# A nanobody against a bacterial DUF6968 domain-containing protein

The target is a bacterial DUF6968 domain-containing protein, and the binder is a nanobody.

Target sequence: MDDPIATMEMMAVHPDGTRAPLIVEIGKPYSVDTEEWACPVSLKPLYPRLPDQHGVDSMQALCLALSLVFDLLSNFKEKGGALQYEEGEEFSINSYGFGRFKPIIQDDPTDE

Starting nanobody: QVQLQESGGGLVQPGGSLRLSCTASESIGSADWMGWYRQISGKERELVARITYDGSYIDYSDSVKGRFTITRDNTKNTVYLQMNSLKRGDTAVYYCNADVVGVNGLEDIWGQGTQVTVSS

Structure prediction before any mutation:
Amino acid sequence: MDDPIATMEMMAVHPDGTRAPLIVEIGKPYSVDTEEWACPVSLKPLYPRLPDQHGVDSMQALCLALSLVFDLLSNFKEKGGALQYEEGEEFSINSYGFGRFKPIIQDDPTDE
Amino acid sequence: QVQLQESGGGLVQPGGSLRLSCTASESIGSADWMGWYRQISGKERELVARITYDGSYIDYSDSVKGRFTITRDNTKNTVYLQMNSLKRGDTAVYYCNADVVGVNGLEDIWGQGTQVTVSS
């Protein structure tokens, strides 16, 4: 991807034990048409090509691209893969805040 | 909605061969993984083999390496599993899976399954 706006690197461990670098890149959202935007997204080499993710504005396209990153990484793990730091510890994807929402709950203590 | 149809399952003697086919109901694009999982009775579903659209990545479970071969024909929206040297332990329901990624995200699609029984 030319000129990514964000990157994230990890080690992908396949079910057969093969361990290889995985590079996640997000590109700059761009306008496709009135109320249609696209955001480039890449997870190589695990997904050789990914379609740009579409939204009604640049914010939505970006958010949907990030949501796809989380879904693809979660799907890889669910199907027997693992994600690791280079040193071999489990990669802490939840520390990136992917898809975390906390409903506003009146009179309840916040746990985050 | 993409749908997957498996075929080619059946009864075979140990040491025999079968070829499974899985056809998608529409083109699933160049971004997608397709593959085979199996569920042995009383166990969780496990990976057998999977392949990327262009064949640049192929994953096999250790239990099938050297005996099974996955191939993909994108002009037919079809993935094949050639199963050779079948063992009684290969008896399972075999499920086709596709990771279909479109402009609106990931769709994780499963077939209905096809029974493979290895028995003398």

Residues are numbered sequentially along each chain, without an antibody numbering scheme. All structures and outcomes here are computed, and none has been tested experimentally.

The starting design covers a patch of loops, strands and helices. In CDR1, Ala31 and Trp33 rest on the target loop running from Leu46 to Leu50. In CDR2, Tyr57 and Asp59 meet the target's His14, while framework Lys65 pairs with the target's Asp16. CDR3 makes backbone hydrogen bonds to the target's Gln53 and His54, lays Leu106 against a helix, and offers Asp99 and Asp108 to the target's Lys79.

Each mutant is built on, and compared with, the best design so far, called the incumbent.

## R50I

Computed binding goes down with R50I. The binder's Arg50, in CDR2, only grazes the target's His14, Pro15, Phe76 and Lys79, yet the isoleucine mutant has no reliable placement. Such light contacts do not explain the loss.

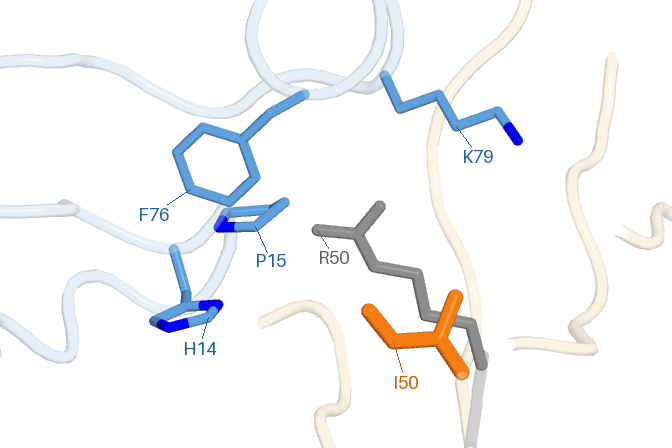
R50I near the target's His14, Pro15, Phe76 and Lys79, with the old side chain gray, the new one orange and target residues blue. Throughout, dashed lines are the polar contacts of just the one model drawn; the description keeps to bonds found in a majority of the models.

## N97Q

N97Q is predicted to be tolerated. Asn97 in CDR3 hydrogen-bonds to the target's Lys79, whereas the longer glutamine finds no lasting partner. That bond seems dispensable, perhaps because nearby binder carboxylates already satisfy the lysine. With nothing gained, the incumbent stays.

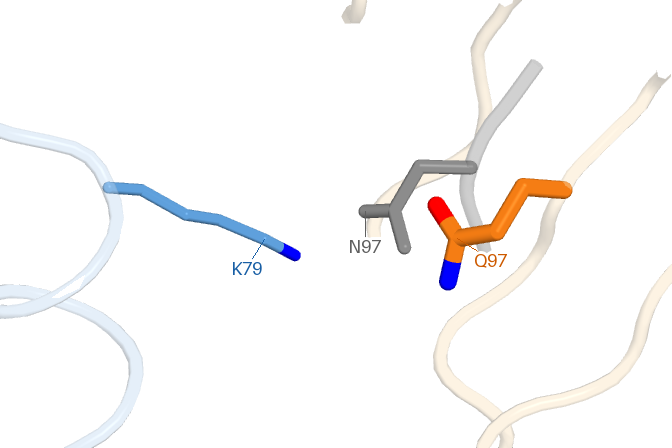
N97Q beside the target's Lys79.

## D54T + Y57H + D99Y

The modelled interaction gets weaker with D54T + Y57H + D99Y. In the incumbent, Asp54 brushes the target's Pro48, Tyr57 lies against His14, and Asp99 hydrogen-bonds to Tyr47 and Asn75 while forming a salt bridge with Lys79. The mutant's position is uncertain. Trading that carboxylate for a bulky neutral ring is a plausible cause, but the mutations cannot be separated.

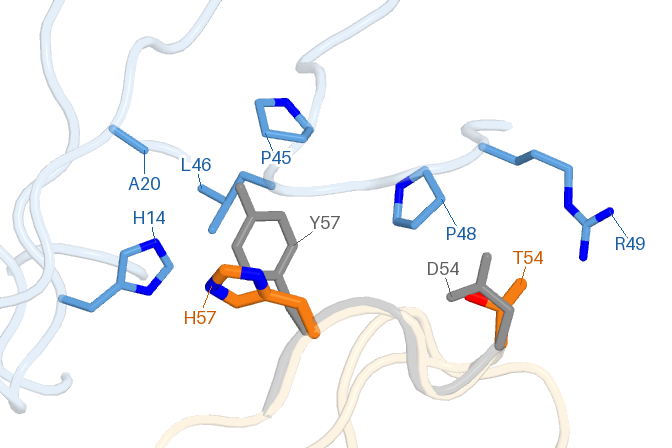
Y57H and D54T laid onto the earlier pose, near the target's His14, Pro45, Leu46, Pro48 and Arg49.

## W33F + Y57D + D99E

W33F + Y57D + D99E is predicted to destabilize the complex severely, and no dependable pose emerges. The binder's Trp33 packs against the target's Leu46 and Tyr47 and hydrogen-bonds to the Leu46 backbone, a bond that phenylalanine's ring cannot donate. Asp57 would add negative charge near the target's Asp16, while Glu99 keeps its charge but lengthens its reach. The blame cannot be assigned to any single mutation.

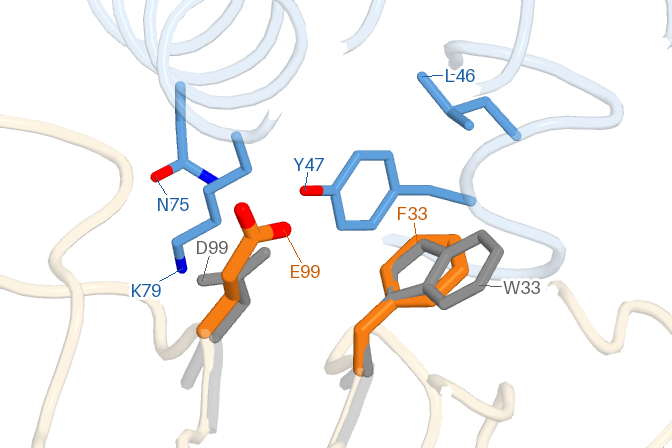
W33F and D99E laid onto the earlier pose, with the target's Leu46, Tyr47, Asn75 and Lys79.

## Y57R

Predicted binding is essentially unchanged by Y57R. Like the tyrosine, the binder's Arg57 lies against the target's His14, and it adds a hydrogen bond to that residue and a salt bridge to Asp16. Such pairings may barely repay the cost of shedding water and ordering a flexible side chain. Tyr57 is kept.

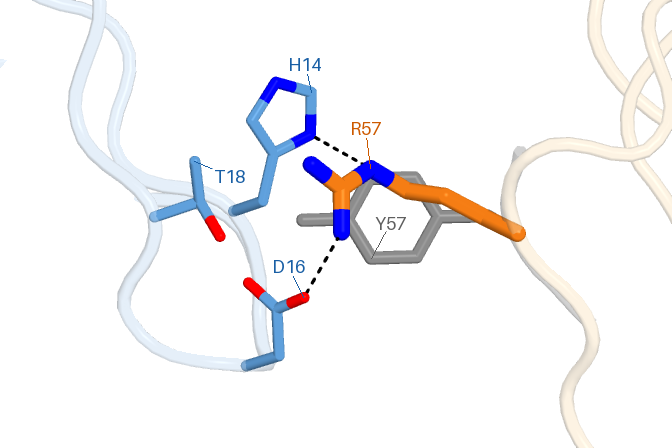
Y57R with the target's His14, Asp16 and Thr18, the old binder laid onto the new pose.

## A31R

With A31R, computed binding drops sharply. Ala31 in CDR1 touches the target's Leu50, and the mutant cannot be placed with confidence. Arginine may be too large for this spot, and it would bring positive charge close to the target's Arg49.

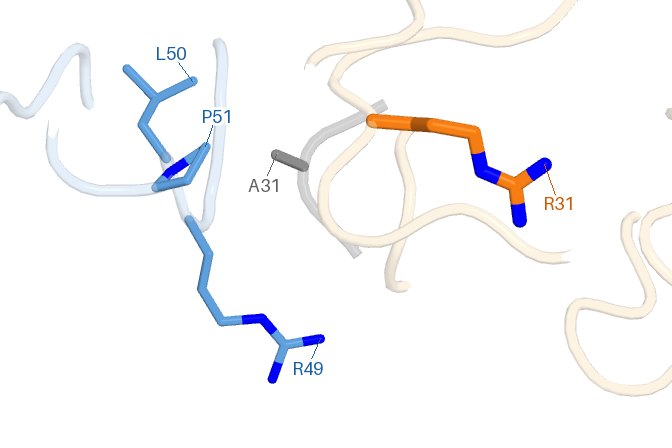
A31R laid onto the earlier pose, beside the target's Arg49, Leu50 and Pro51.

## L106I

L106I is predicted to be damaging. The binder's Leu106 rests on Asp71, Leu72 and Asn75 of the target helix, whereas the isoleucine mutant finds no convincing fit. Both residues are hydrophobic and equal in size, so shape probably matters: isoleucine branches closer to the backbone.

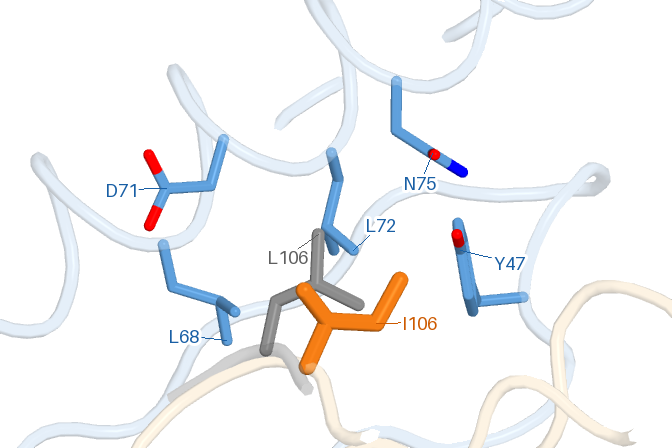
L106I among the target's Tyr47, Leu68, Asp71, Leu72 and Asn75.

## D59N + G102P + N104S

Predicted binding is weaker for D59N + G102P + N104S, whose pose is unresolved. The incumbent's Asp59 hydrogen-bonds to the target's His14, though it lies near the like-charged Asp16. Its Gly102 backbone bonds to the target's Gln53, which Asn104 just skims. Proline lacks a backbone NH and restricts the loop's shape, making it a suspect, though it is not tested alone.

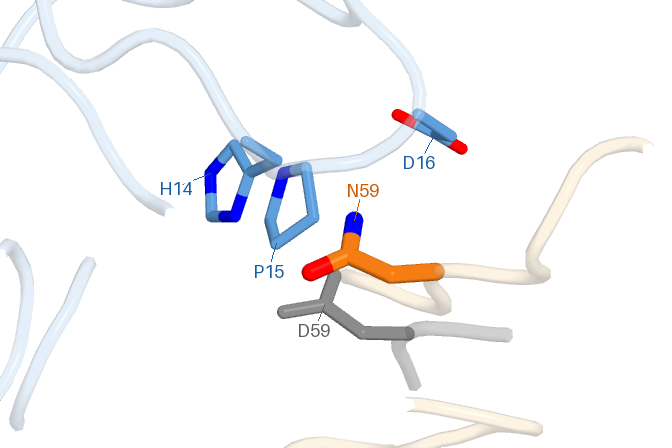
D59N beside the target's His14, Pro15 and Asp16.

## D59A + D99N + V101I

D59A + D99N + V101I also lowers computed binding and leaves the placement in doubt. In the binder, Ala59 cannot hydrogen-bond to the target's His14, and Asn99 cannot form a salt bridge with Lys79. Ile101 adds bulk where valine fits against the target's Leu50, Pro51 and Leu68. Any of these could contribute.

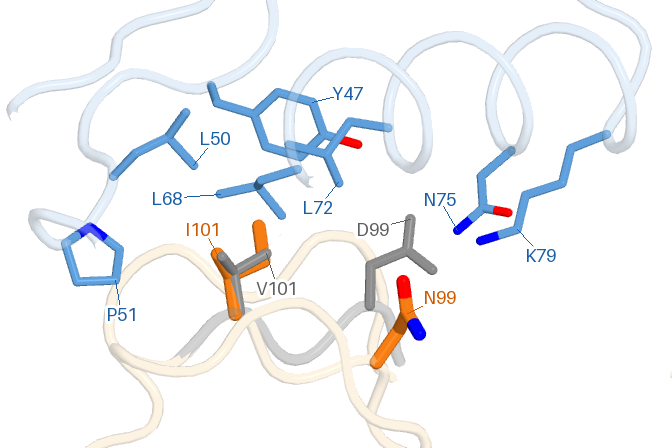
V101I and D99N with the target's Tyr47, Leu50, Pro51, Leu68, Leu72, Asn75 and Lys79.

## Y57L

The modelled interaction gets much stronger with Y57L. Where the binder's tyrosine leans on the target's His14, leucine packs against Leu46 instead. A compact aliphatic side chain apparently suits this hydrophobic surface, and burying it seems worth more than the polar contacts arginine offers. This mutant becomes the incumbent.

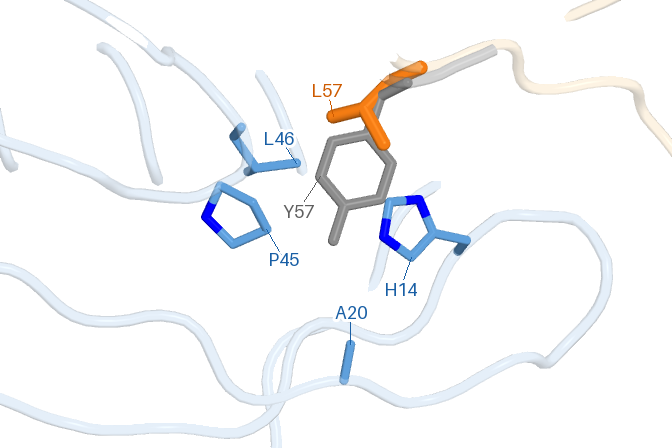
Y57L near the target's His14, Ala20, Pro45 and Leu46.

## R50V + G105F + L106K

R50V + G105F + L106K is predicted to be highly damaging, and no trustworthy pose is found. In the incumbent, Arg50 now lies against the target's Phe76, the Gly105 backbone bonds to Gln53, and Leu106 covers the helix around Leu72. Shortening the first, enlarging the second and charging the third could each disturb the fit.

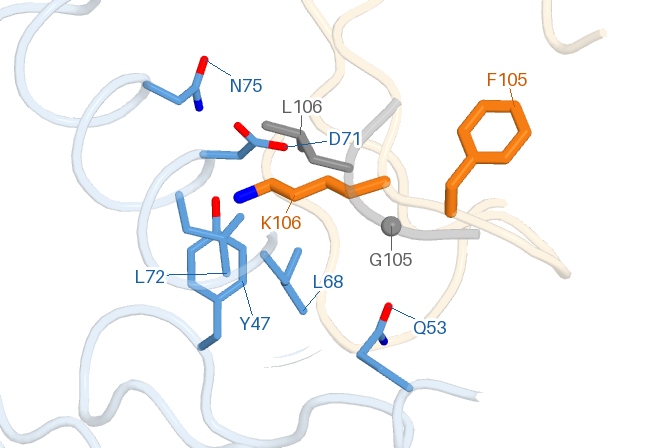
L106K and G105F laid onto the earlier pose, with the target's Tyr47, Gln53, Leu68, Asp71, Leu72 and Asn75.

## D99E

On its own, D99E is predicted to stabilize the complex. The incumbent's Asp99 bonds to the target's Asn75 and Lys79 but no longer to Tyr47. Glutamate keeps those partners and regains the Tyr47 hydrogen bond, probably through its extra methylene. Its earlier appearance in a losing mutant may therefore reflect its companion mutations or the different background. Glu99 is carried forward.

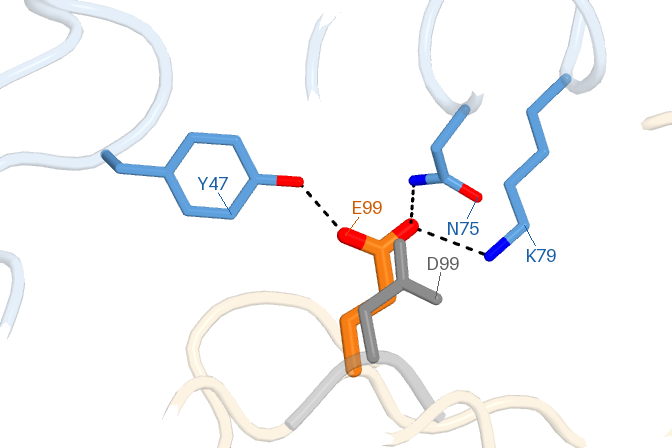
D99E with the target's Tyr47, Asn75 and Lys79.

## D59N

Computed binding falls when D59N is made alone. The binder's Asp59 hydrogen-bonds to the target's His14 and packs against His14 and Pro15, while asparagine retains only the His14 packing. Elsewhere, the binder's Asp32 loses touch with Tyr47, its Leu57 with Pro45, and its Lys65 with Asp16. The carboxylate appears to help seat this side of the nanobody.

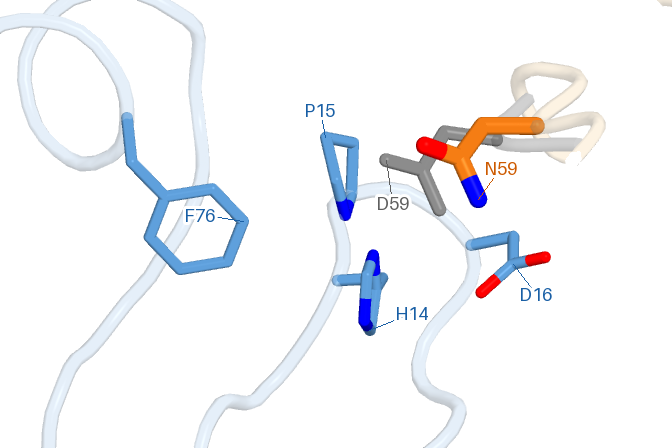
D59N near the target's His14, Pro15, Asp16 and Phe76.

## D32N + V103D + N104G

D32N + V103D + N104G is predicted to destabilize the complex. The binder's residue 32 stays against the target's Tyr47. Asp103 keeps valine's packing on the target's His54 and adds hydrogen bonds to its side chain and backbone, while the Gly104 backbone bonds to Gln53. These gains do not account for the outcome, and the incumbent stands.

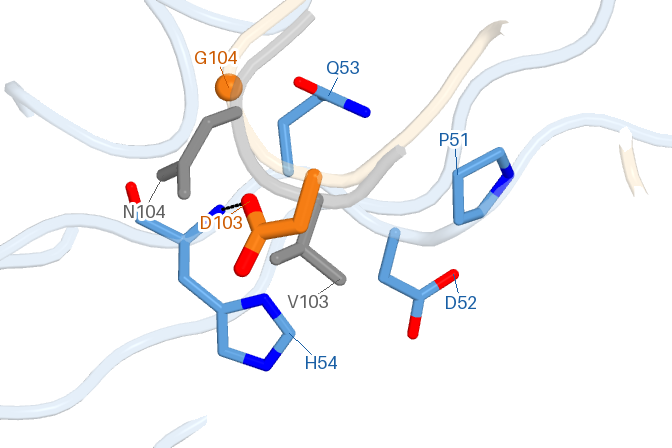
V103D and N104G beside the target's Pro51, Asp52, Gln53 and His54.

## T52L + V103D + N104G

T52L + V103D + N104G is predicted to be advantageous. The binder's Thr52 scarcely reaches the target's Leu46, whereas Leu52 packs against Pro48. This time Asp103 only skims the target from Pro51 to His54, and Gly104 has no stable contact.

Meanwhile, CDR1 closes on the target's Arg49, through backbone hydrogen bonds from Gly29 and Ala31 and a salt bridge from Asp32. The larger leucine may favor this seating, but no mutant isolates it. All three mutations enter the incumbent.

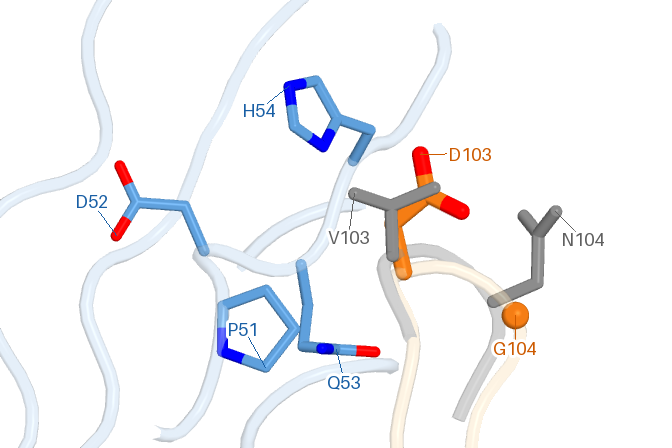
V103D and N104G with the target's Pro51, Asp52, Gln53 and His54.

## D32N

Predicted binding is weaker after D32N. The binder's Asp32 packs on the target's Tyr47 and pairs with Arg49, while asparagine holds neither. The binder's Gly29, Ala31 and Tyr53 also let go of Arg49, suggesting that the charge organizes this cluster. D32N may likewise have hurt the earlier triple mutant, although that incumbent lacked the salt bridge. Asp32 stays.

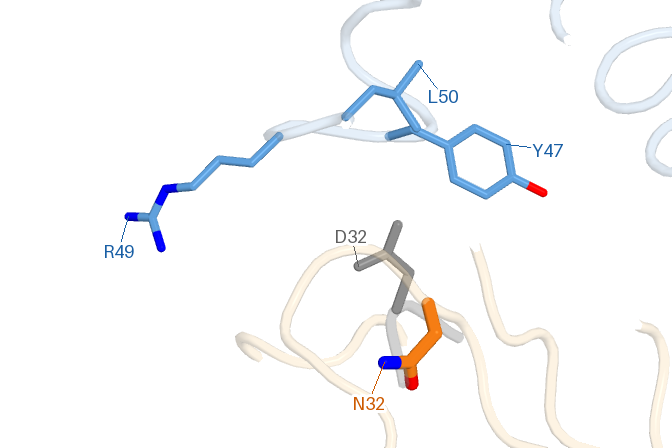
D32N near the target's Tyr47, Arg49 and Leu50.

## The final design

The best design carries T52L + Y57L + D99E + V103D + N104G. Its predicted binding is much stronger than that of the start, and its interface is modelled with confidence.

Final nanobody: QVQLQESGGGLVQPGGSLRLSCTASESIGSADWMGWYRQISGKERELVARILYDGSLIDYSDSVKGRFTITRDNTKNTVYLQMNSLKRGDTAVYYCNAEVVGDGGLEDIWGQGTQVTVSS

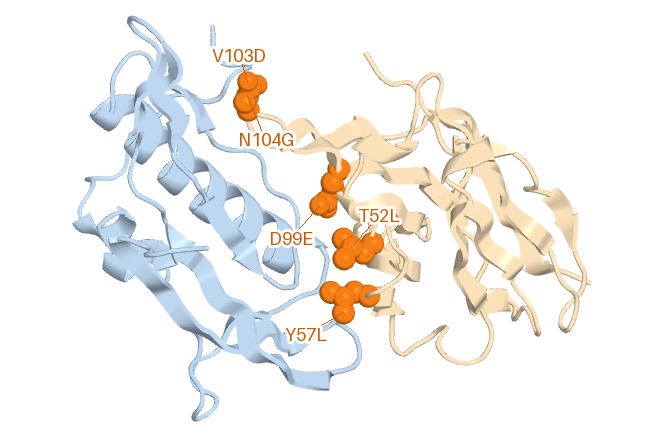
The final complex, with the target pale blue, the binder pale orange and the side chains that differ from the start as orange spheres.

## What this target wants

The predictions favor hydrophobic cover for the target loop from Pro45 to Leu50. The clearest gain comes from leucine at binder position 57, alongside Trp33, Leu52 and a small Ala31. In CDR3, Val101 and Leu106 extend this cover to the target's Leu68 and Leu72.

They also favor well-placed binder carboxylates: Asp32 for the target's Arg49, Asp59 for His14, and Glu99 for Tyr47, Asn75 and Lys79. The binder's Arg50 is best retained, while position 97 tolerates glutamine. The individual value of Leu52, Asp103 and Gly104 remains unknown.

The predictions argue against amides at binder positions 32 and 59, arginine at 31, and isoleucine at 50 or 106. Replacing Trp33, Gly102 or Gly105 looks risky, though the evidence comes only from combined mutations. Extra polar contacts do not by themselves ensure stronger computed binding.